The target is a Cro-like repressor, and the sequence shown may be only one domain of it.

Target sequence: MCTSQVTFDYCKLRGRIVEKFGSQRAFADALKTSENQVSYKLNNKKKFEDREILHWCELLGIPDRDINLYFFTKSVQNV

Starting antibody, heavy and light variable chains: VH: EVQLVESGGGLVQPGGSLRLSCAASGFTLSRHFMHWVRQAPGKGLEWVGWIIGRFRVTDYADSVKGRFTISADTSKNTAYLQMNSLRAEDTAVYYCARDDDGFSYWGQGTLVTVSS VL: DIQMTQSPSSLSASVGDRVTITCRASQDVFDDLAWYQQKPGKAPKLLIYSADKLHSGVPSRFSGSGSGTDFTLTISSLQPEDFATYYCQQDVTWPLTFGQGTKVEIK

Predicted complex (target, then binder):
């Protein structure tokens, strides 16, 4: 069976969260969700929805031109 | 009112190319995950790929990767599926769909037949 | 990829019957599971999203349940217009995948 599961490298996004909010916990509080839900996204357990990307970008001050760097950088081990 | 209308389907020979259009009205297409889903005659549904046009990001199912390209034209509020190197197994009705809480909006579909 | 397996592949039932269709995911999909109805020659129509939430305009005889890997679509009292094929679909990870479908025929 050929697997095509897409995974993303969220290192830059994790760094932005710490930069802007100090911790994943503080960021989850700002999103009004649980730290587990944030963790599921950052660990590729759940994909982002379009509304979520827009909302996270607003809170994190990420402009549209940088979205690819934060949300859509594919994992290097997928070569 | 949200509407999606596919067009551009038809008969094409193996190895040929075809471009499908998905014209959207009632919303700004580029702000959503827009999907292509296909269904071979008498078969189930197969996800083909997505685009979120505002960010110019796409991804594809392995079965079409390298042969199909999804794009969007924001000025026409339209998504496109460029299909190259078509094979008989690409014969299907092709739907575009908007992903909200599930695929709430579908077009009527357009048939692509790949046959000698 | 997450494989979605529906059971049964087809069934026949009478108007008024309670119909149950199951869907099993090969991995945890949490509650990110949708159900669709498709009639011949038509596009699929969303019935249930987030495992158990009824989409707008869908009759209340349709309901969904389950979480994790095992999910159920129930039609409490089958109506003639419910003749269709039903698909489950996981919406948790790429690529999005559908079950193979369950065809419901009215006796």
């Amino acid at each position: 069976m050929c697997t095509s599961q897409v995974t993303f490298d969220y290192c830059k996004l994790r760094g932005r969260i710490v930069e802007k909010f100090g911790s994943q916990r503080a960021f989850a509080d700002a999103l009004k969700t649980s730290e587990n839900q944030v963790s599921y996204k950052l660990n590729n357990k759940k994909k982002f929805e379009d509304r979520e990307i827009l909302h996270w970008c607003e809170l994190l001050g990420i402009p549209d031109r940088d979205i690819n760097l934060y949300f859509f950088t594919k994992s290097v081990q997928n070569v | 009112e949200v509407q999606l209308v596919e067009s551009g389907g038809g008969l094409v020979q193996p190895g040929g190319s075809l471009r499908l259009s998905c014209a959207a009205s009632g919303f700004t297409l580029s702000r959503h995950f827009m999907h292509w889903v296909r269904q071979a005659p008498g078969k189930g549904l197969e996800w083909v790929g997505w685009i979120i046009g505002r960010f110019r990001v796409t991804d594809y199912a392995d079965s079409v990767k390298g042969r199909f390209t999804i794009s969007a034209d924001t000025s026409k509020n339209t998504a496109y599926l460029q299909m190259n190197s078509l094979r008989a197994e690409d014969t299907a009705v092709y739907y575009c769909a908007r992903d909200d809480d599930g695929f709430s909006y579908w077009g009527q579909g357009t048939l692509v037949t790949v046959s000698s | 990829d997450i494989q979605m397996t529906q059971s049964p592949s087809s069934l026949s039932a009478s108007v008024g019957d309670r119909v149950t269709i199951t869907c099993r995911a090969s991995q945890d999909v949490f509650d990110d599971l949708a159900w669709y109805q498709q009639k011949p020659g038509k596009a699929p129509k969303l019935l249930i999203y987030s495992a158990d939430k009824l989409h707008s305009g869908v009759p209340s005889r349709f309901s969904g349940s389950g979480s994790g890997t095992d999910f159920t679509l129930t039609i409490s009292s089958l109506q003639p217009e419910d003749f269709a094929t039903y698909y489950c679909q996981q919406d948790v990870t790429w690529p999005l995948t559908f079950g193979q479908g369950t065809k419901v025929e009215i006796k």

Every structure and every outcome described here was computed; nothing was measured in the laboratory, so all effects on binding are predictions.

## Trial 1: heavy Phe55Leu

Heavy Phe55 (residues are numbered sequentially along each chain) sits in CDR-H2. In the parent, the best design so far, its ring lay against the target's Ile53, Leu54, Asp64 and Ile67, a largely greasy patch formed by helices. The replacement was leucine, which is also hydrophobic but smaller and not aromatic.

In the Phe55Leu variant, the binder's predicted hold on the target was weaker, and the parent was kept. Leu55 still touched Leu54, Asp64 and Ile67 but no longer reached Ile53. Elsewhere, heavy Asp101 moved out of its unfavorable closeness to the target's Glu49, which did not make up the difference. The likely reason is that leucine filled the patch less completely than the ring.

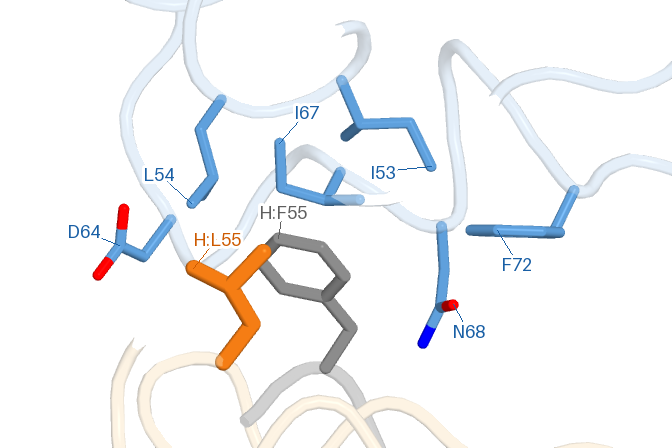
Heavy Phe55Leu, with the old side chain in gray, the new one in orange and target residues including Ile53, Leu54, Asp64 and Ile67 in blue. Each close-up shows one of several predicted models, with close polar atoms joined by dashes; the discussion ignores those that don't recur across predictions.

## Trial 2: heavy Ile52Gly

Heavy Ile52, also in CDR-H2, rested against the target's Asp50, a helix residue. The replacement was glycine, which has no side chain beyond a hydrogen.

Here Ile52Gly was predicted to lower binding by a large margin, and the parent stayed as it was. The model gave no trustworthy placement for the variant, so no new contacts can be described. Glycine removes the side chain's bulk and makes the backbone more flexible, and either effect may have unsettled the loop.

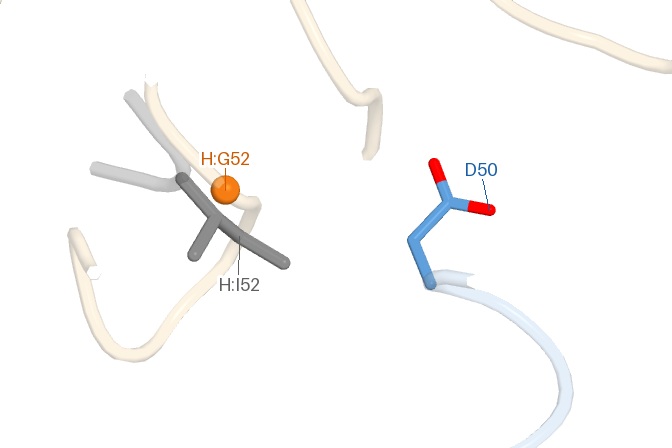
Heavy Ile52Gly, laid onto the parent's pose, with the target's Asp50.

## Trial 3: heavy Phe33His

Heavy Phe33 belongs to CDR-H1. Its ring lay against the target's Glu49 and Asp50, and its backbone formed a hydrogen bond with Asp50. The replacement was histidine, a smaller and more polar ring.

For binding to the target, Phe33His was predicted to be very harmful, so Phe33 remained in the parent. No reliable pose emerged. Histidine might have been expected to suit two acidic neighbors, yet the result suggests that the larger, greasier ring mattered more here.

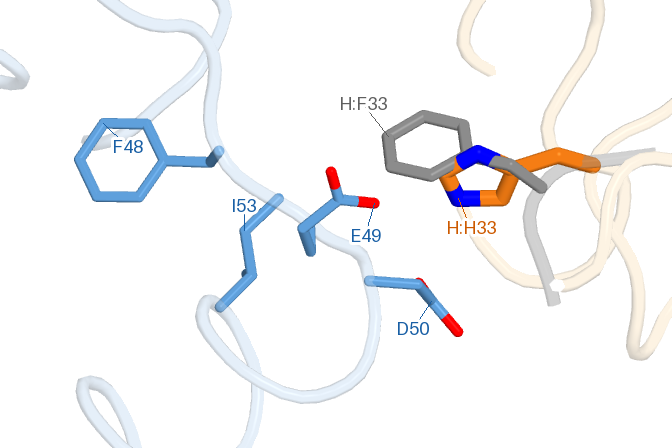
Heavy Phe33His, with the target's Phe48, Glu49, Asp50 and Ile53.

## Trial 4: light Trp94Gln

Light Trp94, in CDR-L3, covered the target's Val6 and Lys47 with its broad aromatic surface. The replacement was glutamine, which is polar, uncharged and much smaller.

Swapped into the parent, the Trp94Gln change was predicted to impair binding severely, and it was not adopted. The variant could not be placed with confidence, so its contacts are unknown. A plausible reason is the loss of a large aromatic surface that glutamine cannot replace.

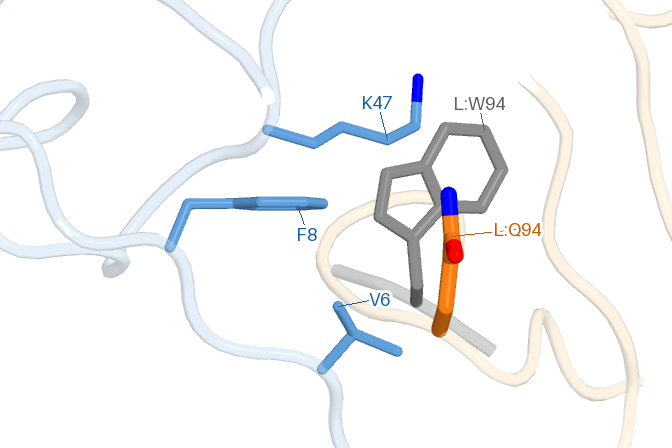
Light Trp94Gln, laid onto the parent's pose, with the target's Val6, Phe8 and Lys47.

## Trial 5: light Trp94Tyr

The same tryptophan, touching the target's Val6 and Lys47, was next exchanged for tyrosine. This replacement keeps an aromatic ring but is smaller and carries a hydroxyl group.

All told, the Trp94Tyr variant was predicted to bind the target more weakly, though it did not fall as far as the glutamine variant. The parent was unchanged. Tyr94 kept its contact with Lys47 but lost Val6, and heavy Phe33 no longer touched Glu49. Tyrosine probably preserved part of the aromatic contact without covering as much of the surface.

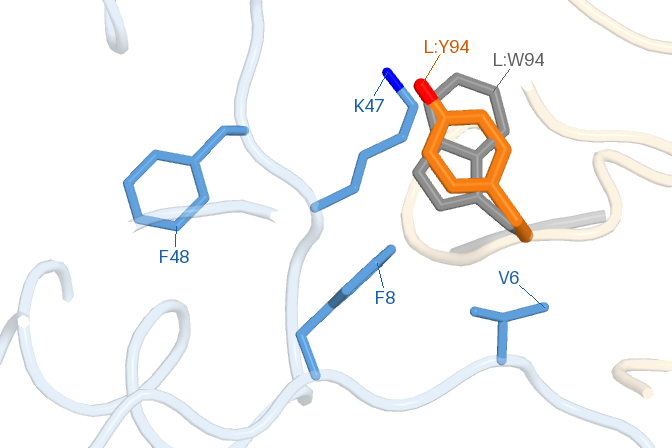
Light Trp94Tyr, with the target's Val6, Phe8, Lys47 and Phe48.

## Trial 6: light Asp32Trp

Light Asp32, in CDR-L1, formed a salt bridge with the target's Lys46, part of a lysine-rich loop. The replacement was tryptophan, which is large, aromatic and uncharged.

Carrying Asp32Trp, the binder was predicted to form a far weaker interaction with the target than the parent did, and Asp32 was retained. No dependable pose was obtained. The replacement removed a negative charge facing a lysine and added considerable bulk; this trial alone cannot separate the two effects.

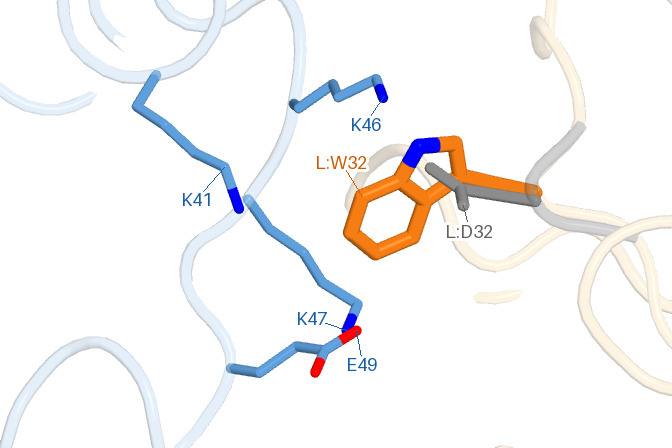
Light Asp32Trp, laid onto the parent's pose, with the target's Lys41, Lys46, Lys47 and Glu49.

## Trial 7: light Asp32Thr

The parent's Asp32, with its salt bridge to Lys46, was then replaced by threonine. Threonine is close to aspartate in size and is polar, but it has no charge.

In the Asp32Thr variant, the binder's predicted hold on the target was much weaker, and the parent again stood. As with tryptophan, the model settled on no reliable pose. Because threonine adds little bulk, the lost negative charge is the likelier common cause of both results.

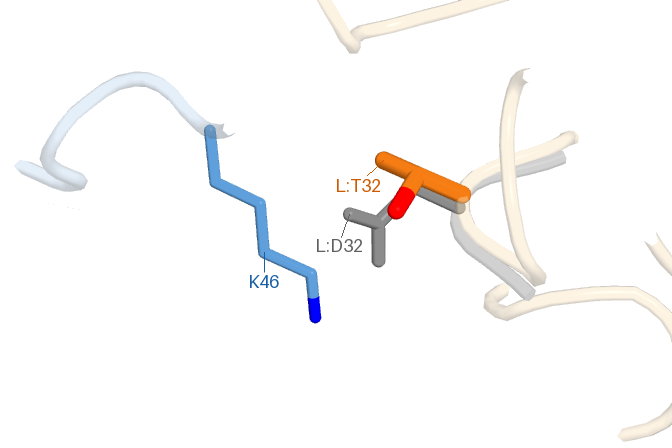
Light Asp32Thr, laid onto the parent's pose, with the target's Lys46.

## Trial 8: light Thr93Arg

Light Thr93, in CDR-L3, made only glancing contact with the target's Gln5, Asn44 and Lys45. The replacement was arginine, which is long and positively charged.

Here Thr93Arg was predicted to keep binding about steady, and the parent kept its threonine. Arg93 did gain contacts: its side chain lay along Lys45 and formed a hydrogen bond with that residue's backbone. Bringing a positive charge close to a lysine may have cancelled what the new contacts offered.

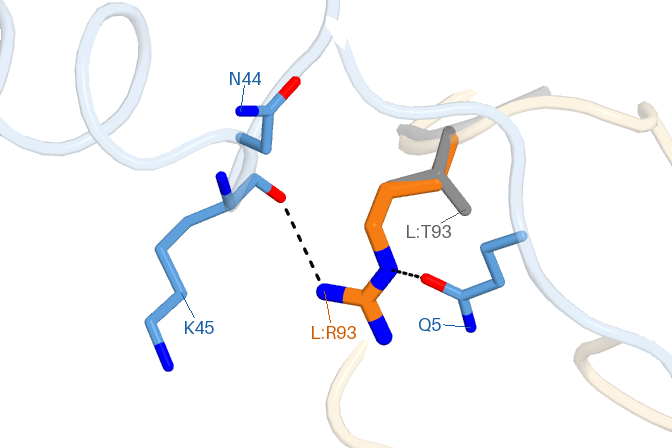
Light Thr93Arg, with the target's Gln5, Asn44 and Lys45.

## Trial 9: heavy Phe55Glu

This trial returned to heavy Phe55, whose ring touched the target's Ile53, Leu54, Asp64 and Ile67. The replacement was glutamate, which is negatively charged.

For binding to the target, Phe55Glu was predicted to be very harmful, a larger loss than leucine caused at the same position. Phe55 stayed in the parent. No pose could be relied upon. A charged side chain suits a greasy patch poorly, and the nearby Asp64 carries the same negative charge.

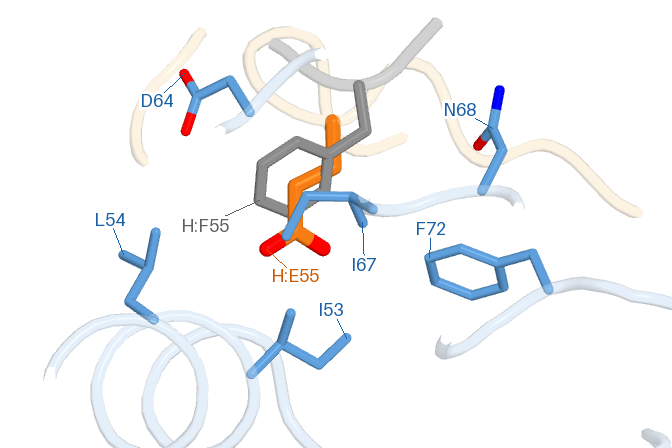
Heavy Phe55Glu, laid onto the parent's pose, with target residues including Ile53, Leu54, Asp64 and Ile67.

## Trial 10: light His55Gln

Light His55, in CDR-L2, had no lasting contact with the target. The replacement was glutamine, another polar residue.

Swapped into the parent, the His55Gln change was predicted to leave binding essentially unaltered, and it was not carried forward. Gln55 made no lasting contact either. The simplest inference is that this position lies too far from the target for a modest polar exchange to matter.

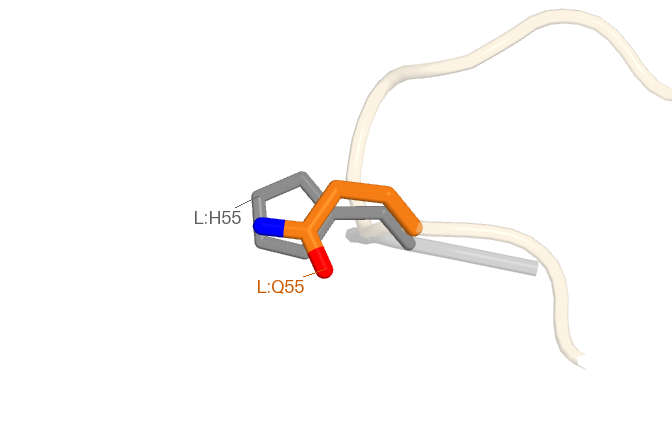
Light His55Gln, with no target residue close enough to be drawn.

## Trial 11: light Trp94Met

Light Trp94, resting on the target's Val6 and Lys47, was changed once more, this time to methionine. Methionine is hydrophobic and flexible but not aromatic.

All told, the Trp94Met variant was predicted to bind the target far more weakly, and tryptophan was kept. The variant had no credible pose. Tyrosine had lost less than either methionine or glutamine, which suggests that an aromatic ring matters here and that hydrophobic character alone is not enough.

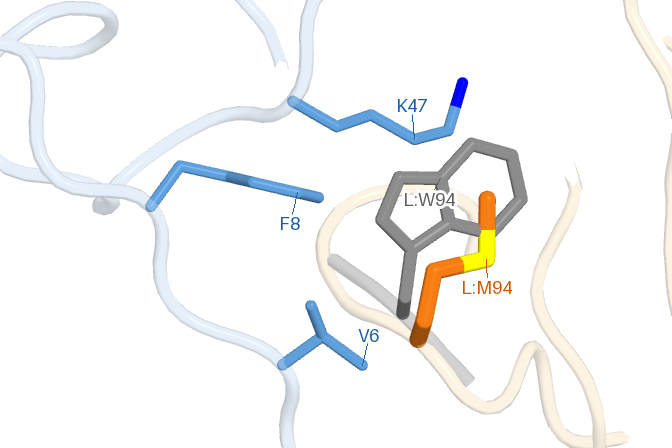
Light Trp94Met, laid onto the parent's pose, with the target's Val6, Phe8 and Lys47.

## Trial 12: heavy Val57Ala

Heavy Val57, in CDR-H2, lay against the target's Phe72, a loop residue. The replacement was alanine, which is smaller but still nonpolar.

Carrying Val57Ala, the binder was predicted to form a stronger interaction with the target than the parent did, so Ala57 entered the parent. Ala57 still touched Phe72. Nearby, heavy Phe55 also reached Phe72 and formed a backbone hydrogen bond with Asn68, while the backbone of heavy Thr58 formed one with Lys74. The smaller side chain may have let the loop settle closer to the target.

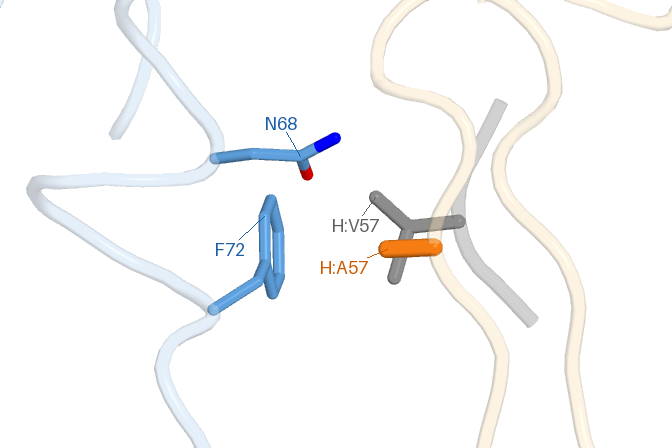
Heavy Val57Ala, with the target's Asn68 and Phe72.

## Trial 13: heavy Ile52His

In the new parent, heavy Ile52 only skimmed the target's Asp50 and Phe72. The replacement was histidine, a polar ring.

In the Ile52His variant, the binder's predicted hold on the target was stronger, and His52 joined Ala57 in the parent. His52 itself made only slight contact with Asp50. Heavy Phe55 now touched Asp50, and the side chain of heavy Arg56 formed a hydrogen bond with the backbone of Arg65. Against these gains, heavy Phe33 lost its contact with Glu49 and its backbone hydrogen bond to Asp50, and heavy Asp99 lost a salt bridge with Lys47. These mixed changes do not clearly explain the improvement.

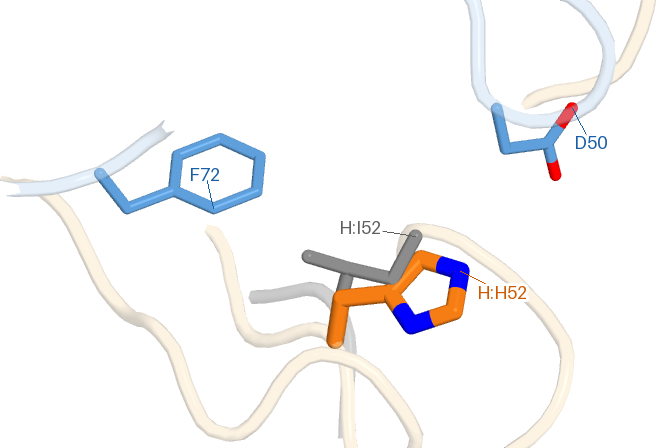
Heavy Ile52His, with the target's Asp50 and Phe72.

## Trial 14: heavy Asp59Leu

Heavy Asp59, near the end of CDR-H2, formed a salt bridge with the target's Lys74. The replacement was leucine, which is hydrophobic and cannot form that bridge.

Here Asp59Leu was predicted to raise binding, and Leu59 was added to the parent. In place of the salt bridge, Leu59 rested against Thr7, Phe8 and Lys74. Nonpolar contact, especially with Phe8, probably outweighed the lost charge pairing.

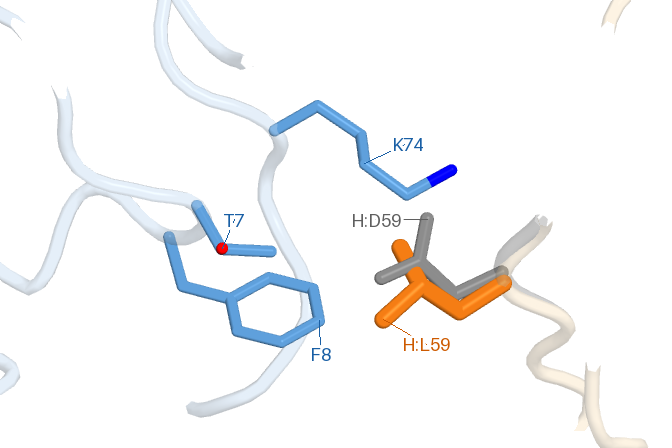
Heavy Asp59Leu, with the target's Thr7, Phe8 and Lys74.

## Trial 15: heavy Arg56Ser

Heavy Arg56, in CDR-H2, had only a marginal contact with the target's Asn68 in the current parent. The replacement was serine, which is small, polar and uncharged.

For binding to the target, Arg56Ser was predicted to be nearly inconsequential, and Arg56 stayed. The backbones of Ser56 and the neighboring Phe55 each gained a hydrogen bond with Asn68. Why these gains brought no predicted benefit is not clear from the contacts.

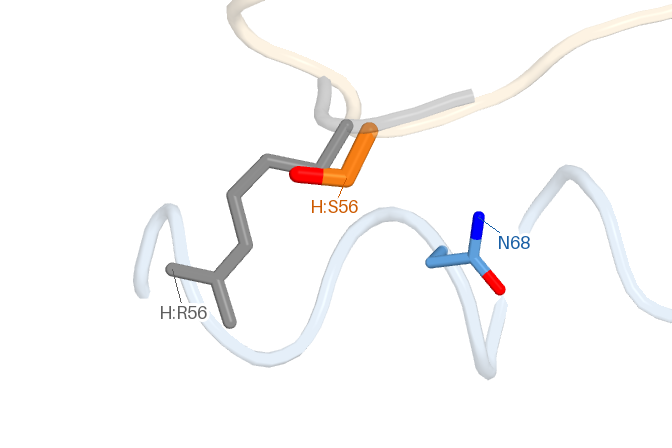
Heavy Arg56Ser, with the target's Asn68.

## Trial 16: heavy His52Tyr

Heavy His52, carried since its own trial, lightly touched the target's Asp50. The replacement was tyrosine, a larger ring with a hydroxyl group.

Swapped into the parent, the His52Tyr change was predicted to impair binding, and His52 was kept. Tyr52 gained contacts of its own, touching Asp50 and Phe72 and forming a side-chain hydrogen bond with the backbone of Asp50. Heavy Phe33 regained its contacts with Glu49 and Asp50. However, heavy Phe55 exchanged Asp50 and Ile53 for Asp64, and heavy Arg54 lost Leu54. The larger ring may have disturbed its neighbors' contacts with the helices.

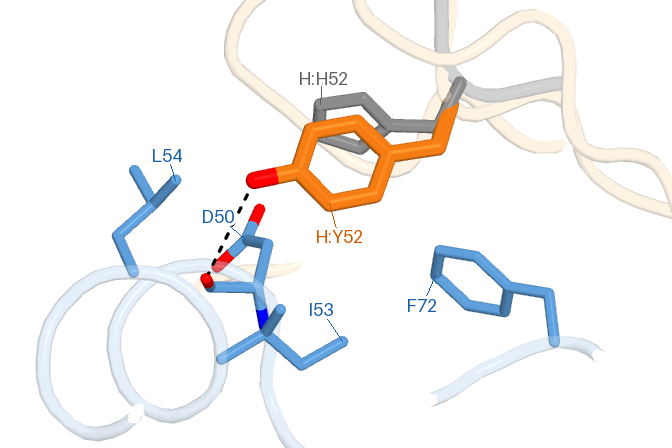
Heavy His52Tyr, with the target's Asp50, Ile53, Leu54 and Phe72.

## The final design

The best design overall was the parent left after the last trial, carrying heavy Val57Ala, Ile52His and Asp59Leu. It was predicted to bind far more strongly than the starting antibody.

Final antibody, heavy and light variable chains: VH: EVQLVESGGGLVQPGGSLRLSCAASGFTLSRHFMHWVRQAPGKGLEWVGWIHGRFRATLYADSVKGRFTISADTSKNTAYLQMNSLRAEDTAVYYCARDDDGFSYWGQGTLVTVSS VL: DIQMTQSPSSLSASVGDRVTITCRASQDVFDDLAWYQQKPGKAPKLLIYSADKLHSGVPSRFSGSGSGTDFTLTISSLQPEDFATYYCQQDVTWPLTFGQGTKVEIK

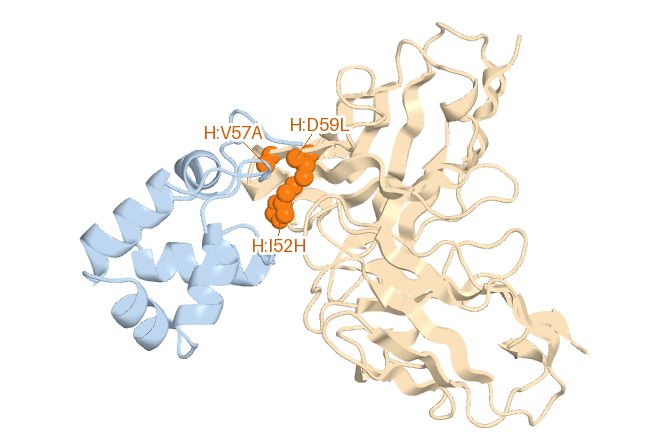
The whole final complex, with the target in pale blue, the binder in pale orange and the side chains that differ from the start as orange spheres.

## What this target wants from a binder

The predictions favor a heavy chain that presents a large aromatic residue at position 55 to the greasy helical patch around Ile53, Leu54 and Ile67. Leucine was a poorer substitute and glutamate a much poorer one. Phenylalanine is also favored at 33, where histidine was the only alternative tried.

Around the target's Phe72, a small nonpolar residue suits position 57. Position 52 favored histidine over isoleucine, with glycine and tyrosine each falling short of the parent they were tested in; the reason remains uncertain. At 59, leucine's contact with Thr7, Phe8 and Lys74 was favored over a salt bridge.

On the light chain, tryptophan is favored at 94, and nonaromatic replacements there should be avoided. Aspartate is favored at 32, opposite Lys46, although that salt bridge is not among the main contacts of the final model. Light Asp91, paired with Lys47, and heavy Arg54, paired with Asp64, look well matched by charge, but neither was tested.

Light 55 and 93 and heavy 56 appear tolerant of the replacements tried. New contacts there, or at heavy 52, did not guarantee a predicted gain, so a replacement is best judged by its effect on the whole interface.